# Mutating a nanobody against a KilA-N domain protein

The target is a KilA-N domain-containing protein from Halodesulfovibrio sp.

Target sequence: MKRQVELTFNGITALIESDDEGFFNLKDIWKSFKLPDSKRPQNWRDEMRRVLENDAKLRHYGKGRNSKLLADEDAVYAYAGWVQPEFAF

Starting nanobody, numbered sequentially like the target: QVQLQESGGGLVQPGGSLRLSCSASGSTSGIFGMGWYRQALGKQRELVANIVNDRVIIYIDSVKGRFTISRDNAKNMVYLQMNSLKPEDTAVYFCNAESYVDEDTDDSIDYWGQGTQVTVSS

Predicted complex (target, then binder):
């Protein structure tokens, strides 16, 4: 089932649509906000990332430009928190 | 190489509407994002709205609810419907396209149009 999330960061609001399974591609979020390379989803390496992967809330697929880091709604908010600890929802 | 051509700018009264259009030509198959930026006199260029992979739509808060971005992928077009225009929306509006550099990496490059003037005067 498709889901939608709204994120607000630094005076910018993103409306994000999931795939048919309710997962969001974190690379699309990173690209949309034009975030720096240090905030690429693959550079997210803390304990929260590991917990989410163990719970199947975050999964990596593919390589190159077609690669995806798929996140459910909880993992999207966790990524947003990692990008900026004061990130508003 | 991608080339962008804007149209639809002009002079309008406060409260009025304009629709900006931008066409992309050239090597367009790698384009994953298109959007609009604006630059007012004496200010830095700022994001207005962006669409990435038809999954993410971004607006700056000052235009949210008044502006609507849309994309026609078959025509390589992006549009900005601007309603309830205010004098502070006066700027040169630039079309932006973001494209993969090649098929093997996630690297990207930005392309820019030459801009179209929008003037909202009382």
């Amino acid at each position: 089932m498709k889901r939608q999330v709204e994120l607000t960061f630094n005076g910018i609001t993103a409306l994000i649509e999931s795939d048919d399974e309710g997962f969001f591609n974190l690379k699309d979020i990173w690209k949309s906000f034009k975030l720096p390379d240090s905030k690429r989803p693959q550079n997210w390496r803390d304990e929260m990332r590991r917990v989410l992967e163990n719970d199947a809330k975050l999964r990596h697929y593919g390589k190159g430009r077609n690669s995806k880091l798929l996140a459910d709604e909880d993992a999207v908010y966790a990524y947003a928190g990692w990008v900026q600890p004061e990130f508003a929802f | 190489q991608v080339q962008l051509q804007e149209s639809g700018g002009g002079l309008v009264q406060p409260g009025g509407s304009l629709r900006l259009s931008c066409s992309a030509s050239g090597s367009t198959s790698g384009i994953f994002g298109m959007g609009w930026y604006r630059q007012a006199l004496g200010k830095q260029r700022e994001l207005v709205a962006n669409i990435v992979n038809d999954r993410v739509i971004i607006y700056i808060d000052s235009v949210k609810g008044r502006f609507t971005i849309s994309r026609d992928n078959a025509k390589n077009m992006v549009y900005l419907q601007m309603n309830s225009l205010k004098p502070e929306d006066t700027a040169v509006y630039f079309c932006n396209a973001e494209s993969y550099v090649d098929e093997d990496t996630d690297d990207s490059i930005d392309y820019w149009g030459q801009g179209t003037q929008v003037t909202v005067s009382s």

Every structure and binding outcome here comes from computation, not measurement.

## Lysine in place of Arg55, valine in place of Ile57

Our first candidate, with both mutations in the nanobody's CDR2, is predicted to improve binding. Lys55 keeps arginine's salt bridge to target Glu17 and its hydrogen bonds to the backbone of Glu17 and Ser18, and adds packing against Glu17. Val57, like isoleucine, pairs backbone to backbone with target Leu15. The extra packing may help, but we cannot separate the mutations. This becomes our template, the design we build on.

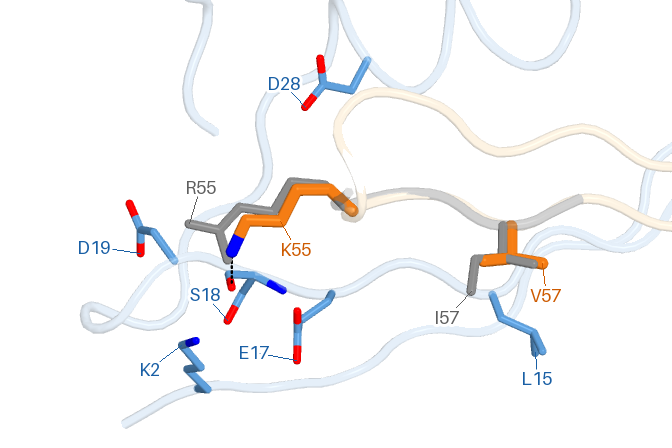
Lys55 and Val57 near target Leu15, Glu17 and Ser18, with old side chains gray, new ones orange and target residues blue. Throughout, dashed lines are the polar contacts of just the one model drawn; the description keeps to bonds found in a majority of the models.

## Tryptophan in place of Val52, phenylalanine in place of Tyr100

Predicted affinity is much lower. In CDR2, Trp52 still lies against Lys31 and Ser32 of the target's helix, but loses Asp28, as does the nanobody's Asn53. In CDR3, Phe100 gives up tyrosine's packing on target Lys31 and Arg65. Either the added bulk or the missing hydroxyl could be responsible.

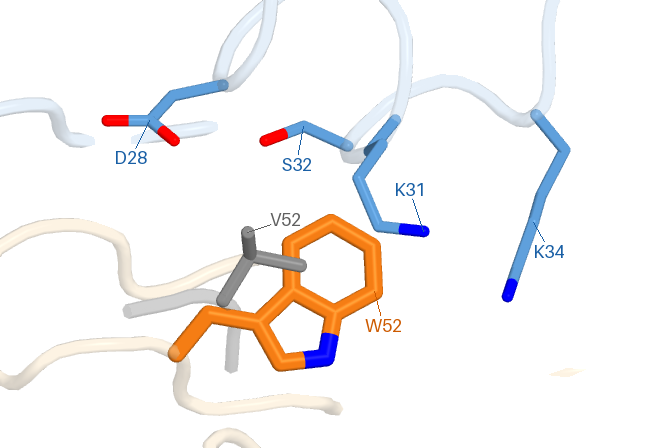
Tryptophan in place of Val52, beside target Asp28, Lys31 and Ser32.

## Tryptophan in place of Phe32, aspartate in place of Asn50

This pair is predicted to impair binding severely. Trp32, in CDR1, rests on target Lys31 as phenylalanine did. Asp50, in CDR2, loses asparagine's hydrogen bond to the target's Ser32 backbone and only grazes Lys34. Aspartate lacks the amide's donor group, which may matter, although contacts with target Phe33 and Lys34 also vanish elsewhere.

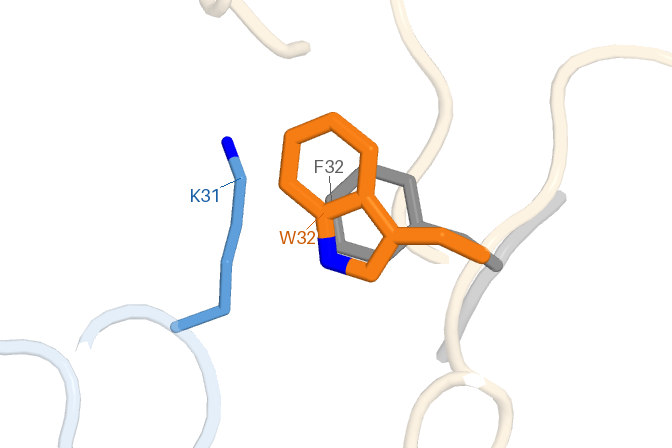
Tryptophan in place of Phe32, next to target Lys31.

## Lysine in place of Val52, asparagine in place of Tyr59

The candidate is far inferior by the score. In the template, Val52 packs against target Asp28, Lys31 and Ser32, and CDR2's Tyr59 pairs with the backbone of Thr13. Now no reliable binding arrangement emerges, so we cannot trace what breaks.

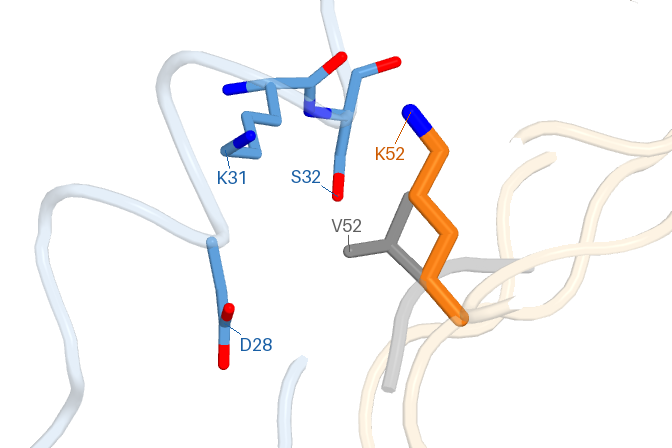
Lysine in place of Val52, with target Asp28, Lys31 and Ser32.

## Arginine in place of Lys55, glutamate in place of Thr105

Here predicted affinity is lower. The restored arginine retains the salt bridge to target Glu17 but sheds lysine's packing, which fits a preference for lysine. Yet Glu105 could contribute: it merely brushes target Arg65, as threonine did, but its CDR3 neighbor Asp106 loses a salt bridge to Lys31.

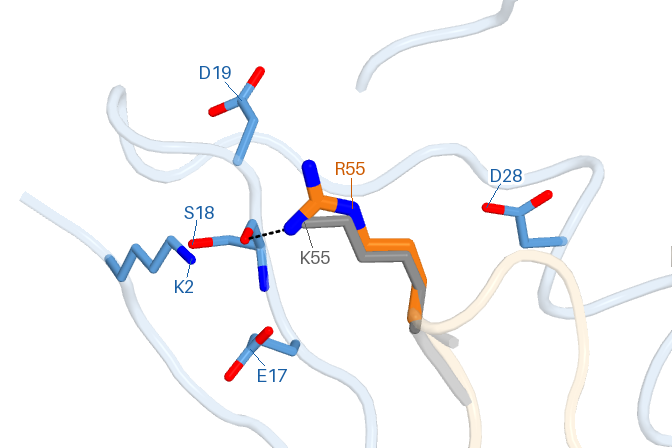
Arginine in place of Lys55, near target Lys2, Glu17 and Ser18.

## Leucine in place of Ile58

This single CDR2 mutation is predicted to boost binding. Both side chains fill a largely hydrophobic patch between the target's strand, at Ile12 and Ala14, and its helix, at Ser32 and Phe33. The partners stay the same, so we infer that leucine, branching farther from the backbone, fits better. Leu58 joins the template.

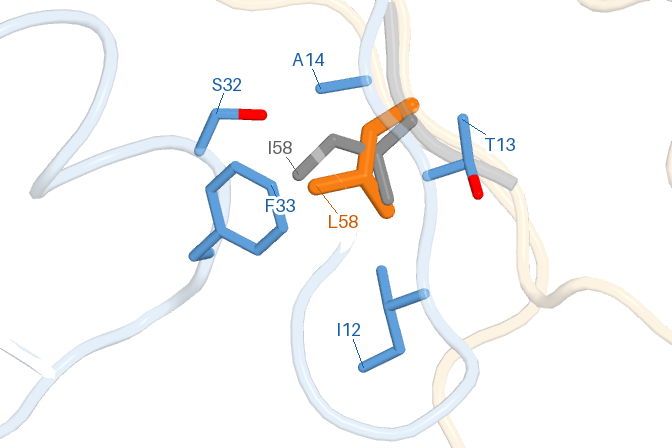
Leucine in place of Ile58, among target Ile12, Ala14, Ser32 and Phe33.

## Alanine in place of Val57

Predicted binding is essentially unchanged. Position 57 holds target Leu15 through its backbone, which alanine can do equally well. We keep valine.

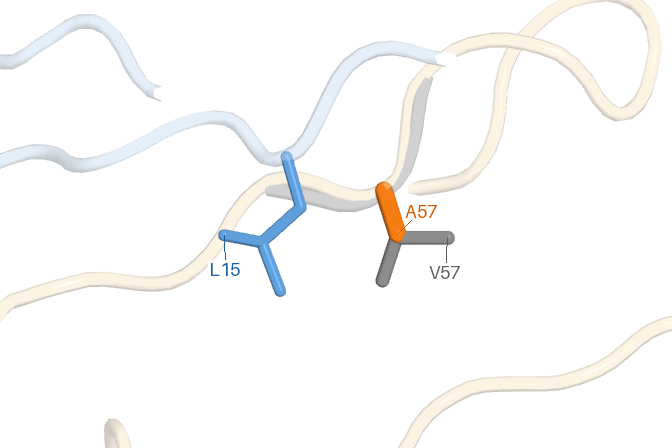
Alanine in place of Val57, opposite target Leu15.

## Aspartate in place of Val52, aspartate in place of Asn96

These mutations are predicted to diminish binding sharply, and the complex cannot be modelled with confidence. Val52 had packed against target Asp28, so an acid there might be repelled, while CDR3's Asn96 had only skimmed Lys34. Every replacement of Val52 so far has had a companion mutation, so its role remains a suspicion.

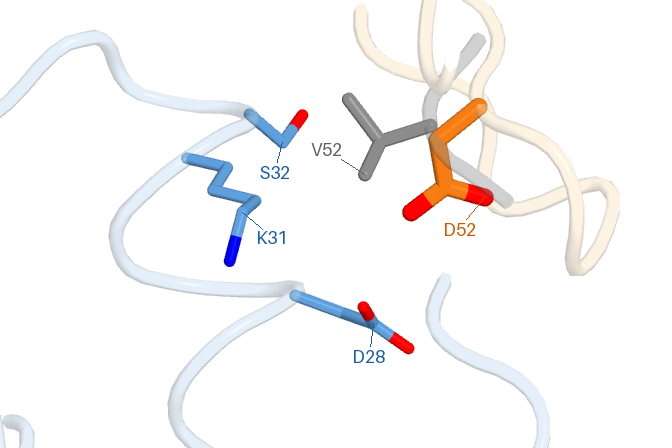
Aspartate in place of Val52, overlaid on the template's pose near target Asp28, Lys31 and Ser32.

## Valine in place of Ser99, glycine in place of Asp107

By the score, this CDR3 candidate is level with the template. Position 99 has no lasting target contact either way, and glycine gives up only a faint touch on target Arg40. The nanobody's Leu47 gains packing on Ile12, while its Val52 lets go of Asp28 and Lys31. The template stands.

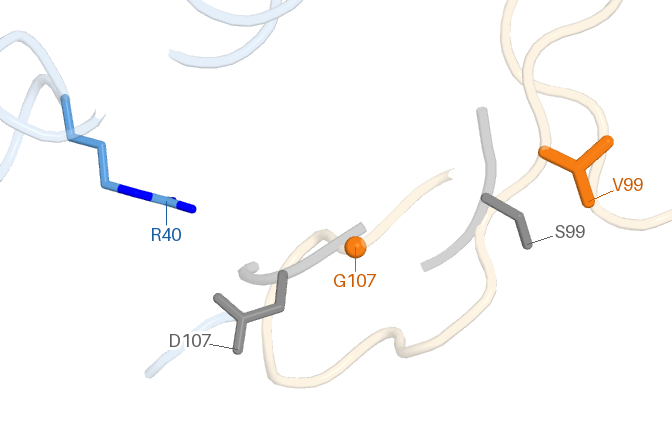
Valine in place of Ser99 and glycine in place of Asp107, with target Arg40.

## Arginine in place of Val56, phenylalanine in place of Asp104

Predicted affinity is far lower. CDR2's Val56 sits against target Ile16, Asp28 and Ser32. Arginine, despite its complementary charge, loses Asp28, and so do the nanobody's Val52 and Asn53. Position 104, in CDR3, stays marginal near target Gly64. Plausibly, the long, charged arginine displaces CDR2.

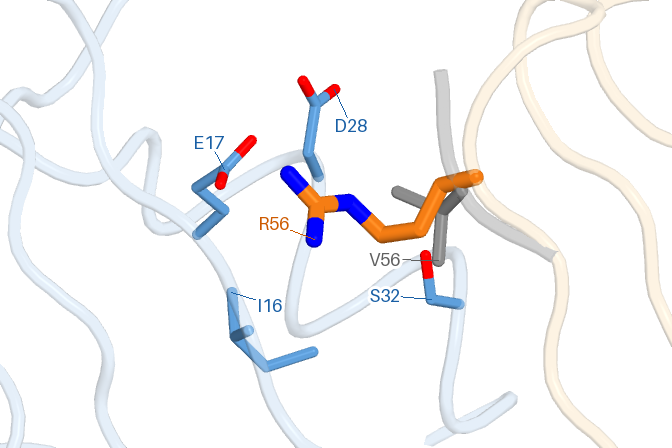
Arginine in place of Val56, with the template overlaid on the new pose, near target Ile16, Asp28 and Ser32.

## Isoleucine in place of Val56, valine in place of Ser99

The candidate is superior by the score. Ile56 keeps valine's partners and also reaches target Ile29, while Val99 makes no stable contact. Elsewhere, the nanobody's Glu98 gains a salt bridge to Lys31. Since Val99 appeared earlier without benefit, isoleucine's extra carbon, extending the hydrophobic packing, is the likelier cause. Both mutations enter the template.

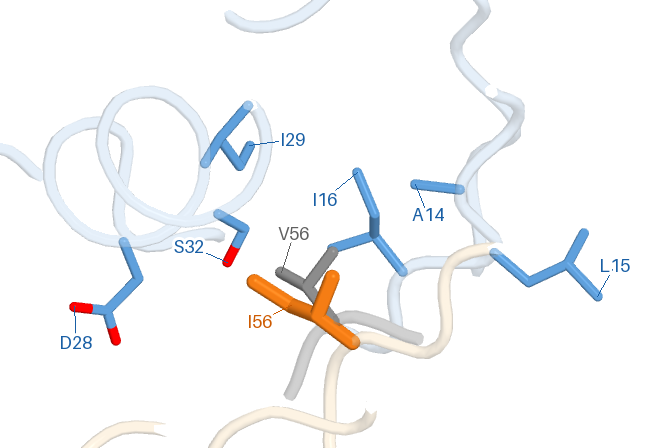
Isoleucine in place of Val56, among target Ile16, Asp28, Ile29 and Ser32.

## Alanine in place of Val57, glutamate in place of Asp102

We see no real shift in predicted affinity. Ala57 again preserves the backbone pairing with target Leu15, and CDR3's Glu102 loses only aspartate's glancing contact with Arg65. Neither mutation is kept.

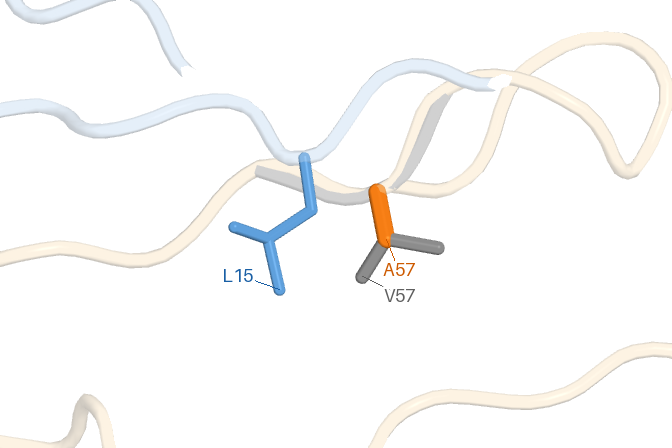
Alanine in place of Val57, beside target Leu15.

## Tyrosine in place of Leu58

This mutation is predicted to impair binding greatly. Tyrosine retains target Ile12 but loses Ala14, Ser32 and Phe33. The damage spreads: the nanobody's Tyr59 and Asp61 lose their backbone bonds to Thr13 and Gly11. The ring seems too large for the patch, prying the paired strands apart.

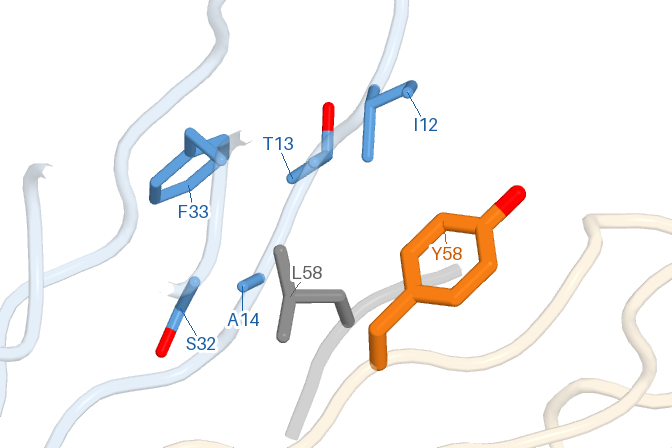
Tyrosine in place of Leu58, with target Ile12, Thr13, Ala14, Ser32 and Phe33.

## Glycine in place of Asp107

Predicted binding holds steady. Asp107 only grazes target Lys31 and Arg40, and glycine still grazes Lys31, so this acid appears dispensable. The template is unchanged.

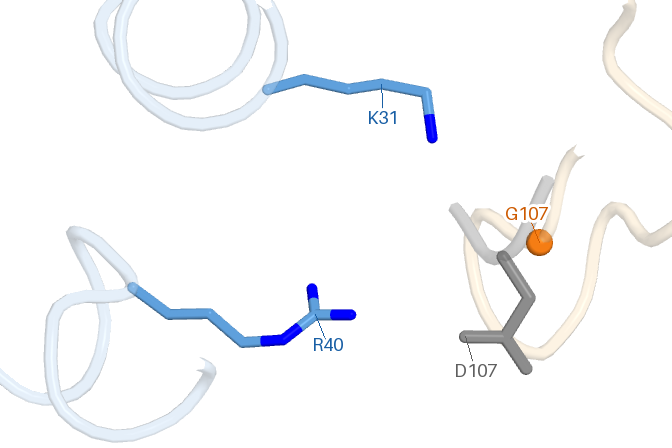
Glycine in place of Asp107, near target Lys31 and Arg40.

## Serine in place of Glu98, leucine in place of Asp107

Together, these CDR3 mutations are predicted to diminish binding. Glu98 forms salt bridges with target Lys31 and Lys34, whereas short, neutral serine scarcely reaches Lys34. Leu107 has no persistent contact. Because glycine was tolerated at 107, we suspect the lost salt bridges, though leucine is untested alone.

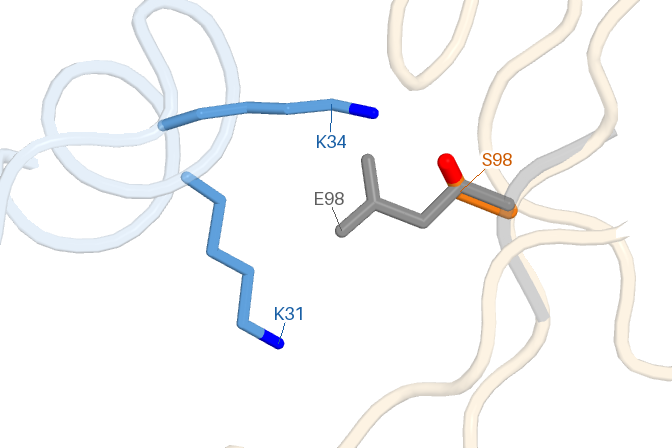
Serine in place of Glu98, with target Lys31 and Lys34.

## Isoleucine in place of Thr105, tyrosine in place of Asp106

The score rates this candidate about equal to the template. Tyr106 surrenders aspartate's salt bridge to target Arg40, but adds packing on Lys31 and a hydrogen bond to Asp28. Ile105 packs against Arg65, which threonine only brushed. Gains and losses may cancel, and the template stays.

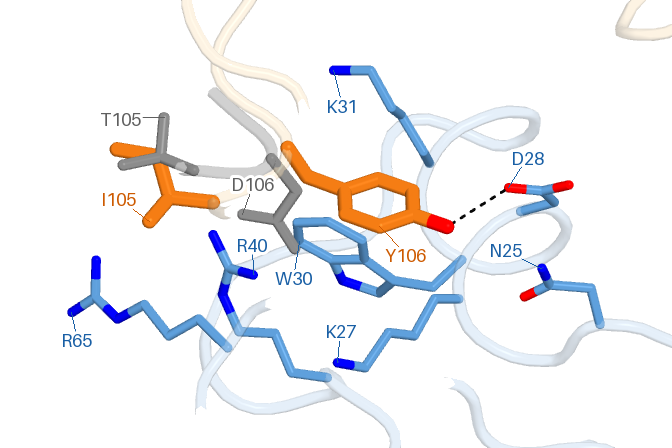
Isoleucine in place of Thr105 and tyrosine in place of Asp106, near target Lys27, Asp28, Lys31, Arg40 and Arg65.

## What this target wants

The best design carries Lys55, Ile56, Val57, Leu58 and Val99. Its interface is modelled confidently, and its predicted affinity is far higher than at the start.

Final sequence: QVQLQESGGGLVQPGGSLRLSCSASGSTSGIFGMGWYRQALGKQRELVANIVNDKIVLYIDSVKGRFTISRDNAKNMVYLQMNSLKPEDTAVYFCNAEVYVDEDTDDSIDYWGQGTQVTVSS

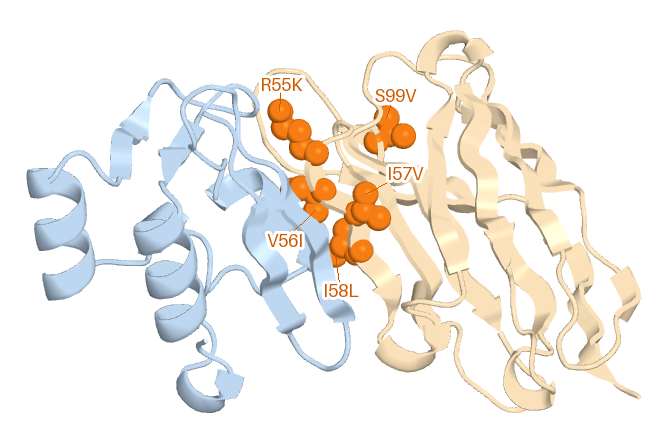
The final complex, target pale blue and nanobody pale orange, with mutated side chains as orange spheres.

The predictions favor a binder whose backbone, at positions 55, 57, 59 and 61, pairs along the target from Glu17 to Gly11. Between that strand and the helix they favor medium aliphatic side chains, leucine at 58 and probably isoleucine at 56. Lysine appears to suit 55, while 57 accepts valine or alanine. In CDR3, they favor an acid at 98, facing target Lys31 and Lys34, and leave more freedom at 99, 102 and 105 through 107.

They argue against tyrosine at 58 and, less certainly because the mutations came in pairs, against arginine at 56, bulk or charge at 52, and disturbing the nanobody's Phe32, Asn50 or Tyr100.